Antibody Fv designs against a Bdellovibrionota excisionase

Target excisionase: MIETTTERILLNSKELAIKLGVPVNTVYYWVSKNEIPYIKAGKHNRFDYEEVMAYFKQKTQKREFK

Starting Fv, with each chain numbered sequentially: VH: QVQLQESGPGLVKPSETLSLTCTVSGGSIDDPLLFWGWIRQPPGKGLEWIGSILRSGITWYNPSLKSRVTISVDTSKNQFSLKMNSMTAADTAVYYCARLVLAFDDDVNKIPLQYFDYWGQGTLVTVSS VL: QSALTQPPSVSGAPGQRVAISCTGSSADIGGTSPVHWYQQLPRTAPKLLIYGNSKRASGVPDRFSGSQSGTSASLVITGLQPEDEADYFCQSLESSVAALVFGTGTKVTVL

Predicted starting complex, target first:
């Protein structure tokens, strides 16, 4: 039996804010400026935490090279 | 190369409002992943985080101080500021501004790093009649 | 203000090893939340020393090391030198309220 990737659990904005250690209004701000990857699910935004982490890691690495 | 410098009055009367400004040079305050913080240290005592601000104006504060603290940012002047109401003798301290970095570790099970990598020299604020 | 607990002081002779503990009161602080360390030389601003539990900031000698286990973190100075006489503060994050919390501080005295 071949084991595939595990099902990813998507976070809402409040759950993401807690995991990032920032106020939830910061997450809302980043979404409004397209400065965080998100998935629009109806009226709500969902977040893949590993995708968010990879995005910010790459973005901060580019800042350090400047 | 990034430098932070506090400015403001060194003496404040009891019940009045402290107003301090931090000027940032050698780097831009207009960055969505850098936060800007105020920290204080009473003479001979430890460090207390007051609050932080993002370039957007979004703030978050130490819950114990939140009712009397306002932090603001002016990206056009590359500055951020602290106002603290109702000062008392217990608020006598050296006040620091500092840059708060949000950084990401390879270990996704840990909360991202938040630490202060650049500090201003500090300014003593004395509350006395 | 809630704080991370550190011993008030530690001392050692030149060349000795000293260790400074930093203990949180909640599982979040000092648990899944990384700990950072600052050195404050007399009459100066704090300076970043260790971040992410164990990573040394630029220019910090390798005689400084950090570790973390459970709700406790440790800063170790080996080969203690006179210039290491300073106050040391740990810092972490209480993620539920996005609050930054400093340790109570430790004075290192070089005998």
């Amino acid at each position: 039996m071949i084991e595939t990737t595990t099902e990813r659990i998507l976070l809402n904005s409040k759950e993401l804010a807690i995991k990032l250690g920032v106020p939830v209004n910061t997450v809302y701000y980043w979404v409004s400026k397209n400065e965080i990857p998100y998935i629009k699910a109806g009226k709500h935004n969902r977040f893949d935490y590993e995708e968010v982490m990879a995005y910010f890691k790459q973005k901060t690495q580019k800042r350090e090279f400047k | 190369q990034v430098q932070l410098q506090e400015s403001g009055p060194g003496l404040v009367k009891p019940s009045e409002t402290l107003s301090l400004t931090c000027t940032v040079s050698g780097g831009s305050i207009d960055d969505p992943l850098l936060f800007w913080g105020w920290i204080r240290q009473p003479p001979g005592k430890g460090l207390e985080w007051i609050g932080s601000i993002l370039r957007s104006g979004i703030t978050w504060y130490n819950p114990s101080l939140k009712s009397r603290v306002t932090i603001s940012v002016d990206t056009s002047k590359n500055q951020f500021s602290l106002k603290m109401n109702s000062m008392t003798a217990a608020d006598t301290a050296v006040y620091y501004c500092a840059r708060l970095v949000l950084a990401f570790d390879d270990d996704v099970n840990k909360i991202p790093l938040q630490y202060f990598d650049y500090w201003g020299q500090g300014t003593l604020v004395t509350v006395s009649s | 203000q809630s704080a991370l607990t550190q011993p008030p002081s530690v001392s050692g002779a030149p060349g000795q090893r000293v260790a400074i503990s930093c203990t949180g009161s909640s599982a979040d602080i000092g648990g899944t939340s990384p700990v950072h360390w600052y050195q404050q030389l007399p009459r100066t601003a704090p300076k970043l020393l260790i971040y992410g539990n164990s990573k040394r900031a630029s220019g910090v000698p390798d005689r400084f090391s950090g570790s973390q286990s459970g709700t406790s973190a440790s800063l170790v100075i080996t080969g203690l030198q006179p210039e290491d006489e300073a106050d040391y503060f740990c810092q972490s994050l209480e993620s539920s309220v996005a609050a930054l919390v400093f340790g109570t501080g430790t004075k290192v005295t070089v005998l």

All structures and binding outcomes here are computed predictions, with no experimental measurement behind them.

Round 1 makes heavy L33G in CDR-H1 and heavy L102M and F104D in CDR-H3. Leu33 rests on target Phe56 and Lys59, Leu102 grazes target Leu20, Trp30 and Thr60, and Phe104 lies against target Met53 and Phe56. The variant ranks far lower than the starting design, which remains the incumbent, or best design so far. No reliable pose emerges, plausibly because removing one side chain and charging another strips the cover from a hydrophobic patch.

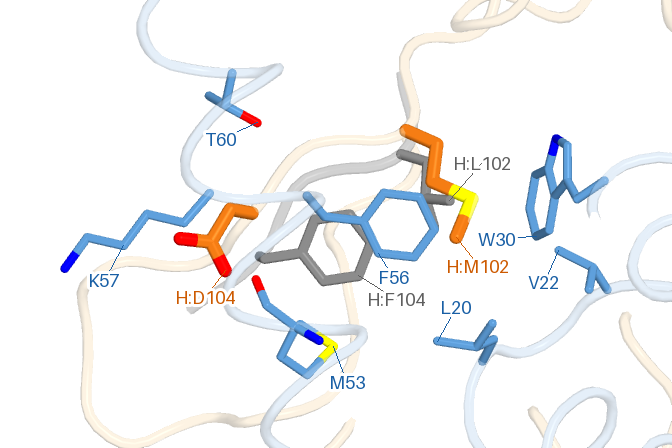
Heavy F104D and L102M near target Trp30, Met53 and Phe56, with old side chains gray, new ones orange and target residues blue. Here and below, any dashes link polar atoms that lie close in one sampled model; some don't hold up in repeat predictions, and the text doesn't count them.

Round 2 tries heavy D31E, L33M and P112I. Asp31 in CDR-H1 forms a salt bridge with target Arg63, Leu33 meets target Phe56 and Lys59, and Pro112 in CDR-H3 touches target Leu20 and Met53. The set is expected to hurt, and the model cannot place the antibody with confidence. Charge and hydrophobicity are preserved, so side-chain length or the loss of proline's rigidity may matter.

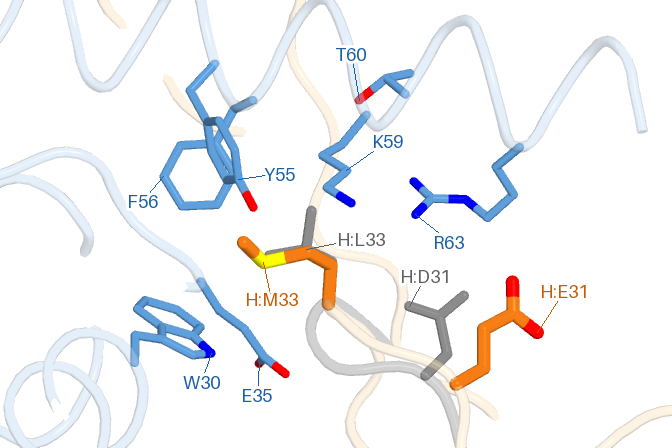
Heavy L33M and D31E beside target Phe56, Lys59 and Arg63.

Round 3 pairs heavy D31E, at the salt bridge to target Arg63, with heavy F35D, which replaces a CDR-H1 ring lying on target Val22 and Trp30. This comes out far behind in the prediction, with no dependable pose. A carboxylate would probably be costly to bury against those nonpolar residues.

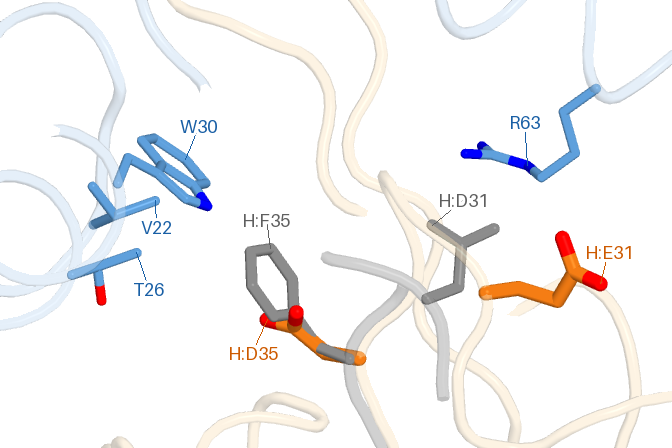
Heavy F35D and D31E, overlaid on the incumbent's pose, near target Val22, Trp30 and Arg63.

Round 4 substitutes two prolines through heavy P32M and P112N. Pro32 in CDR-H1 makes a backbone hydrogen bond to target Trp30 and touches target Glu35, while Pro112 sits on target Leu20 and Met53. By the model, the variant is much less likely to bind. Its placement is uncertain, though both loops may be looser and asparagine seems ill suited to hydrophobic neighbors.

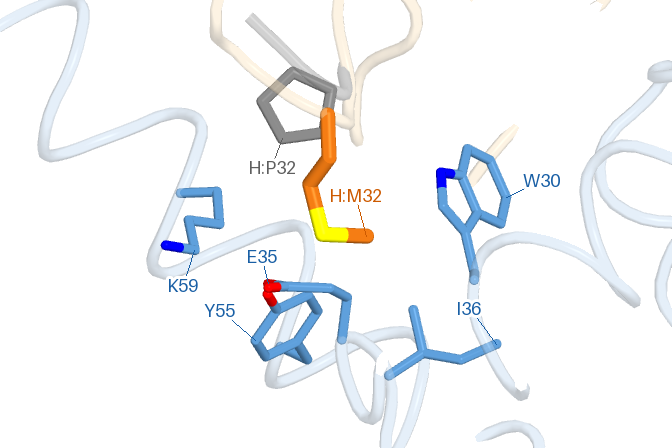
Heavy P32M near target Trp30 and Glu35.

Round 5 tests heavy F35Y and F104L. The first ring contacts target Val22 and Trp30, and the second target Met53 and Phe56. The pair is computed to be strongly unfavorable. With no trustworthy pose, the cost cannot be divided between the added hydroxyl and the lost ring.

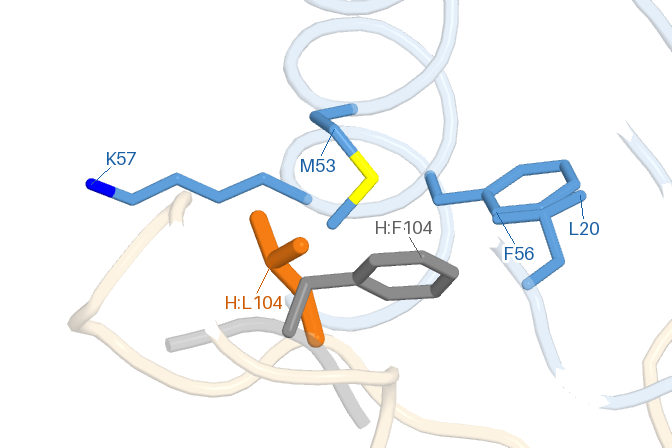
Heavy F104L beside target Met53 and Phe56.

Round 6 combines heavy L33F, facing target Phe56 and Lys59, with heavy F35D, facing target Val22 and Trp30. It ranks far lower and again has no settled pose. Both variants with heavy Asp35 have fared this way, casting suspicion on that charge.

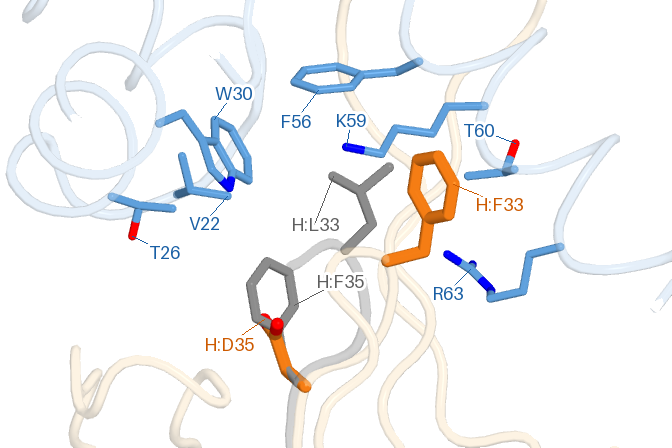
Heavy L33F and F35D, overlaid on the incumbent's pose, near target Val22, Trp30, Phe56 and Lys59.

Round 7 joins heavy L33F to light A57P in CDR-L2. Leu33 lies on target Phe56 and Lys59, and Ala57 has no lasting contact. The variant comes out ahead in the prediction and becomes the incumbent. Heavy Phe33 keeps the leucine's partners and reaches target Trp30, Glu35, Ile36 and Tyr55, while heavy Phe35 picks up target Thr26. The ring probably fills this partly aromatic site better, although light Pro57 could contribute despite making no steady contact here.

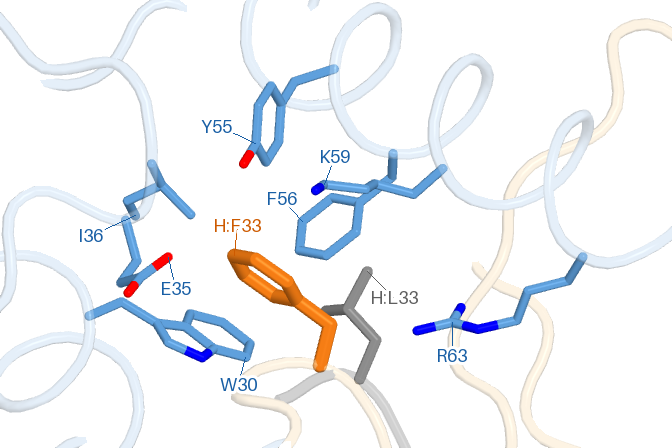
Heavy L33F among target Trp30, Ile36, Tyr55, Phe56 and Lys59.

Round 8 introduces heavy L34F and F104W with light S95T. Leu34 in CDR-H1 leans on target Arg63, and Phe104 now touches target Leu20, Tyr49, Met53, Phe56 and Lys57. Ser95 in CDR-L3 brushes target Ile18 and Gly21. The combination is expected to hurt badly. All the replacements are bulkier, suggesting crowding, but no pose is reliable enough to confirm it.

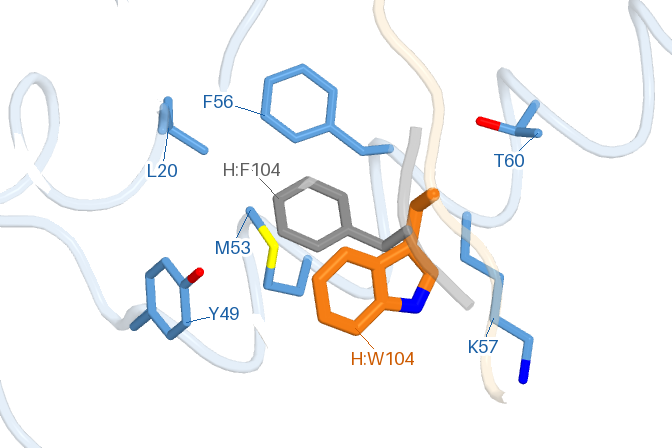
Heavy F104W near target Tyr49, Met53, Phe56 and Lys57.

Round 9 makes heavy V101S and F104W, both in CDR-H3. Val101 only skims target Arg63, whereas Phe104 covers the patch around target Met53 and Phe56. The design ranks lower. Heavy Ser101 remains peripheral, and heavy Trp104 holds only target Met53 and Lys57, so the indole may be too large to settle against Phe56.

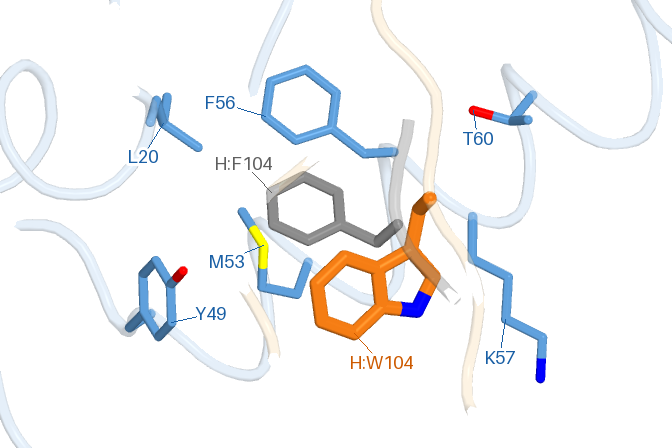
Heavy F104W beside target Met53, Phe56 and Lys57.

Round 10 sets heavy F104L, on that same patch, alongside light S95M, at the fringe near target Ile18 and Gly21. The model rates this variant less likely to bind. Heavy Leu104 retains only target Met53, and light Met95 finds no steady partner. The thinner packing is a plausible cause.

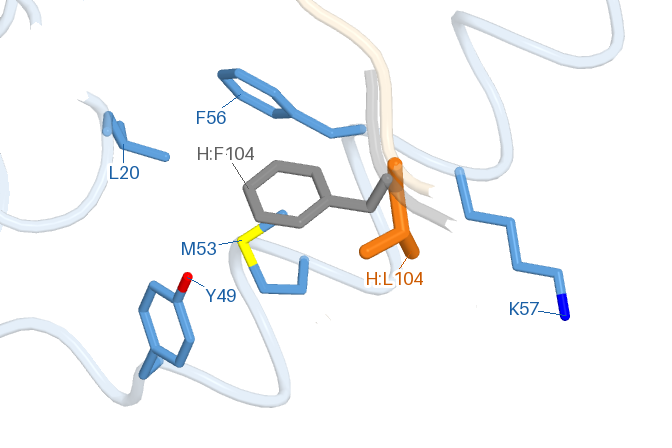
Heavy F104L near target Leu20, Met53 and Phe56.

Round 11 brings in heavy P32S and L54F. Pro32 bonds through its backbone to target Trp30 and touches target Glu35, and Leu54 in CDR-H2 rests on target Tyr29. The pair ranks far higher and is carried forward. Heavy Ser32 keeps the backbone bond and adds a hydrogen bond to Glu35, while heavy Phe54 spreads across target Thr26, Tyr29 and Trp30. A hydroxyl suits a carboxylate and a ring suits an aromatic helix face, so either or both could explain the gain.

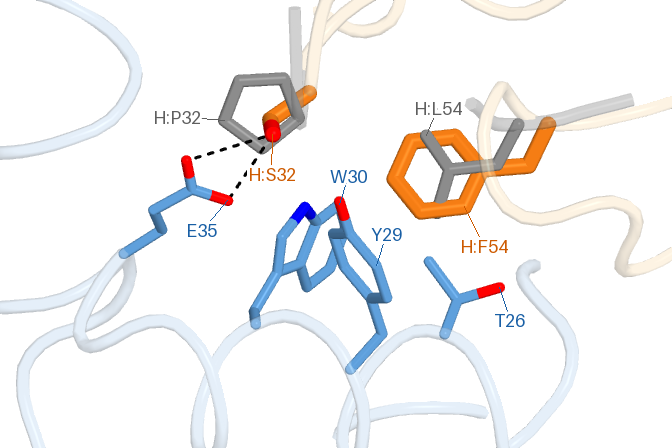
Heavy L54F and P32S against target Thr26, Tyr29, Trp30 and Glu35.

Round 12 tries heavy F104V, on the patch around target Met53 and Phe56, with light T32S, a CDR-L1 position without steady contact. The prediction is about level, and the incumbent stays. Heavy Val104 gives up target Leu20 and Tyr49 but keeps Met53, Phe56 and Lys57, and heavy Pro112 gains contact with Met53. A ring appears dispensable here.

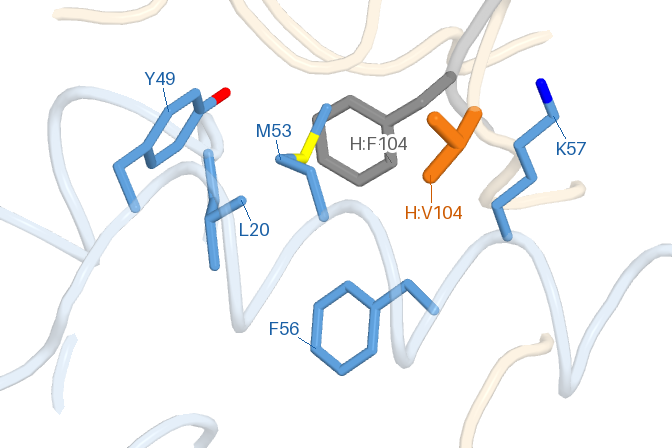
Heavy F104V beside target Met53, Phe56 and Lys57.

Round 13 makes heavy I58T and F104I with light S95D. Ile58 in CDR-H2 touches target Pro23 and Asn25, Phe104 occupies its usual patch, and Ser95 now hydrogen bonds to the backbone of target Ile18. This is computed to be strongly unfavorable. Light Asp95 loses that bond, but heavy Thr58 keeps its partners and heavy Ile104 packs much as valine did. The contacts leave the size of the drop unexplained.

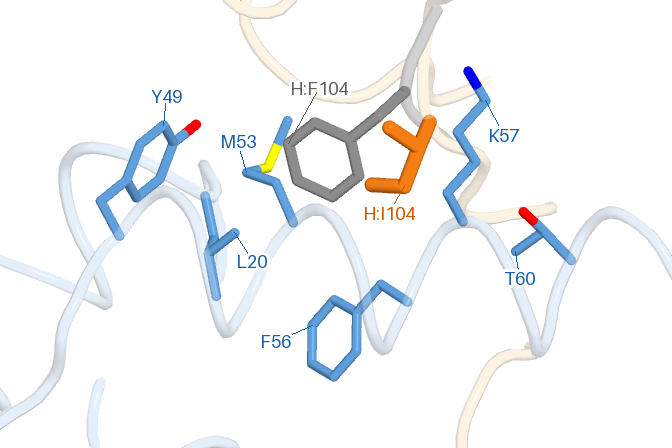
Heavy F104I near target Met53, Phe56 and Lys57.

Round 14 combines heavy F33L and R55Y with light S95P. Phe33 lies on target Tyr55, Phe56 and Lys59. Arg55 in CDR-H2 packs against and hydrogen bonds to target Tyr29 while forming a salt bridge with target Glu35, and Ser95 bonds to target Ile18. The variant falls behind in the prediction. Heavy Leu33 loses target Tyr55, and light Pro95 merely brushes the surface. The new heavy tyrosine holds Tyr29 but cannot form the salt bridge, and heavy Ser32 also lets go of Glu35. Leaving that acid without these partners may be part of the cost.

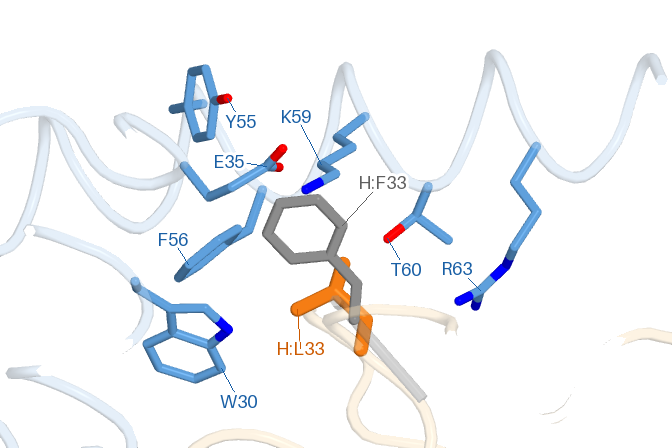
Heavy F33L near target Tyr55, Phe56 and Lys59.

Round 15 tests heavy W60R, F104V and Y115T. Trp60 in CDR-H2 sits on target Pro23, Phe104 covers the patch around target Met53 and Phe56, and Tyr115 in CDR-H3 has no lasting contact. The set is expected to help, and all three enter the incumbent. Heavy Arg60 stays on Pro23, and heavy Val104 packs on target Met53, Phe56 and Lys57 with a new backbone hydrogen bond to target Thr60. Heavy Thr115 grazes target Phe65, which heavy Val101 now contacts too. Smaller side chains may let the target's tail approach, but since F104V was level in round 12, the gain likely involves its companions.

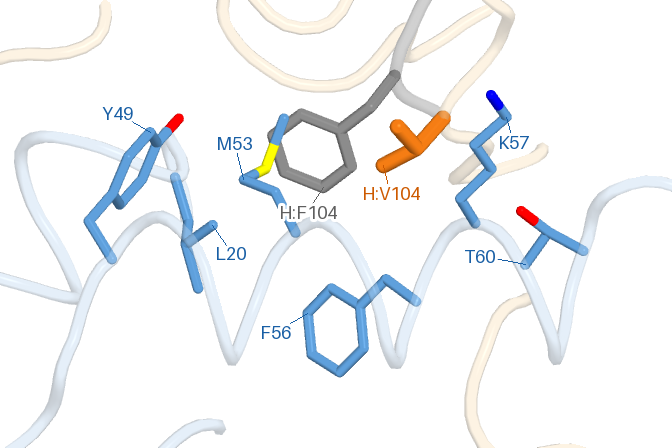
Heavy F104V among target Met53, Phe56, Lys57 and Thr60.

Round 16 pairs heavy R55Q with heavy I111L. Arg55 engages target Tyr29 and Glu35, and Ile111 in CDR-H3 lightly touches target Lys19, Tyr49 and Met53. The variant ranks lower. Heavy Leu111 settles on Lys19, and light Ser95 loses its bond to target Ile18. Heavy Gln55 preserves the Tyr29 contacts without the salt bridge, which, as in round 14, suggests the positive charge matters.

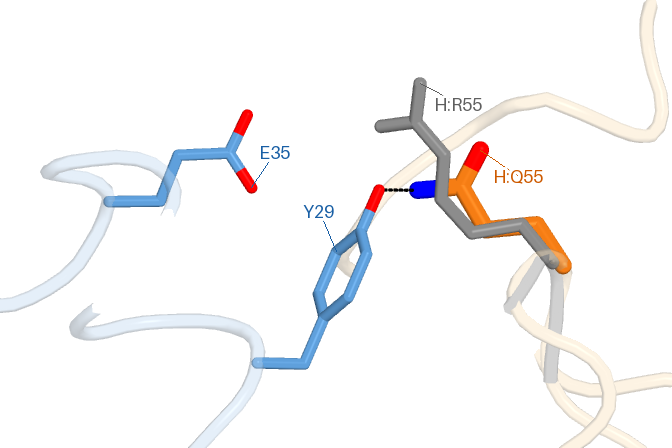
Heavy R55Q beside target Tyr29 and Glu35.

Round 17 makes heavy F54W and L102I. Phe54 currently lies on target Thr26 and Tyr29, and Leu102 on target Trp30. By the model, binding becomes far less likely. Heavy Trp54 reaches Trp30, but heavy Ile102 loses it, and heavy Phe35 and Arg55 lose their packing on Thr26 and Tyr29, respectively. The larger ring may displace its neighbors, or isoleucine's branching may fit poorly.

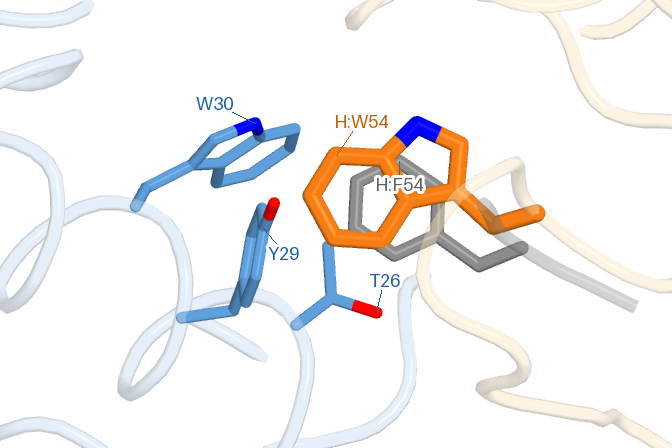
Heavy F54W against target Thr26, Tyr29 and Trp30.

Round 18 tries heavy V101A and light S95P. Val101 contacts target Arg63 and Phe65, and Ser95 bonds to the backbone of target Ile18. The ranking is essentially unchanged, so neither is kept. Heavy Ala101 retains Arg63, while heavy Ala103 takes up Phe65 and heavy Leu102 adds a backbone bond to Arg63. These gains may offset the bond that light Pro95 cannot make.

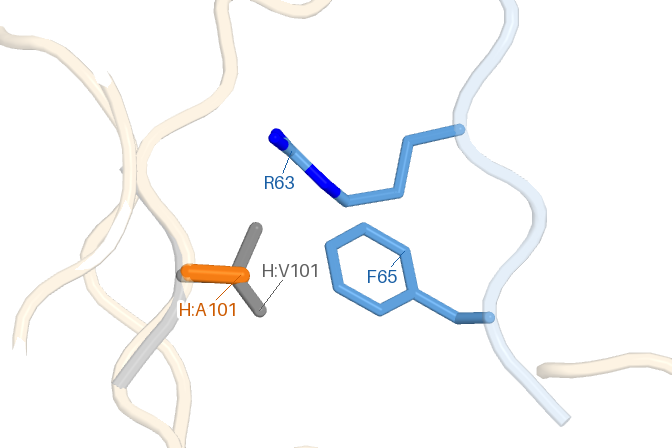
Heavy V101A near target Arg63 and Phe65.

The best design is the round 15 variant, carrying heavy P32S, L33F, L54F, W60R, F104V and Y115T with light A57P. It ranks far higher than the start, and its interface is predicted with confidence.

Final Fv: VH: QVQLQESGPGLVKPSETLSLTCTVSGGSIDDSFLFWGWIRQPPGKGLEWIGSIFRSGITRYNPSLKSRVTISVDTSKNQFSLKMNSMTAADTAVYYCARLVLAVDDDVNKIPLQTFDYWGQGTLVTVSS VL: QSALTQPPSVSGAPGQRVAISCTGSSADIGGTSPVHWYQQLPRTAPKLLIYGNSKRPSGVPDRFSGSQSGTSASLVITGLQPEDEADYFCQSLESSVAALVFGTGTKVTVL

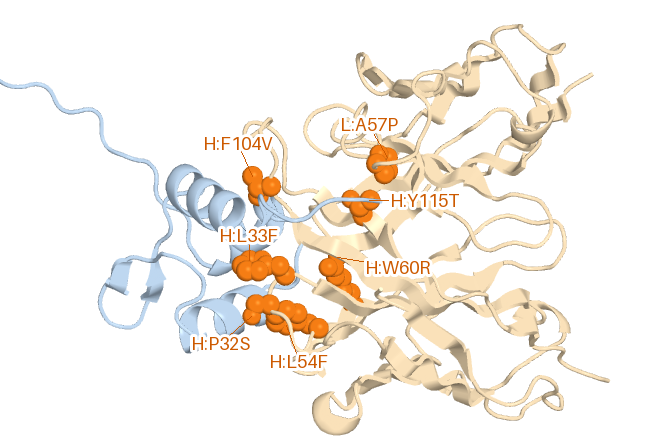
The final complex, with the target pale blue, the binder pale orange and side chains that differ from the start as orange spheres.

The predictions favor hydrophobic cover on two helical surfaces of this target, though every substitution was assessed in combination. Target Thr26, Tyr29 and Trp30 are served by phenylalanines at heavy 35 and 54 and leucine at heavy 102. The surface from target Met53 to Thr60 takes phenylalanine at heavy 33, a compact valine or a phenylalanine at heavy 104, and proline at heavy 112.

Around these, the model favors heavy Ser32 and Arg55 as partners for target Glu35. Heavy Asp106 pairs with target Lys57, and heavy Gln114 bonds to the backbone of target Leu20 and Gly21, though neither was varied. In the final model, target Phe65 nestles against heavy Val101 and light Leu48, Tyr51 and Pro57.

The predictions argue against acids on the hydrophobic patches at heavy 35 and 104, tryptophan at heavy 54 or 104, leucine at heavy 104, and losing the positive charge at heavy 55.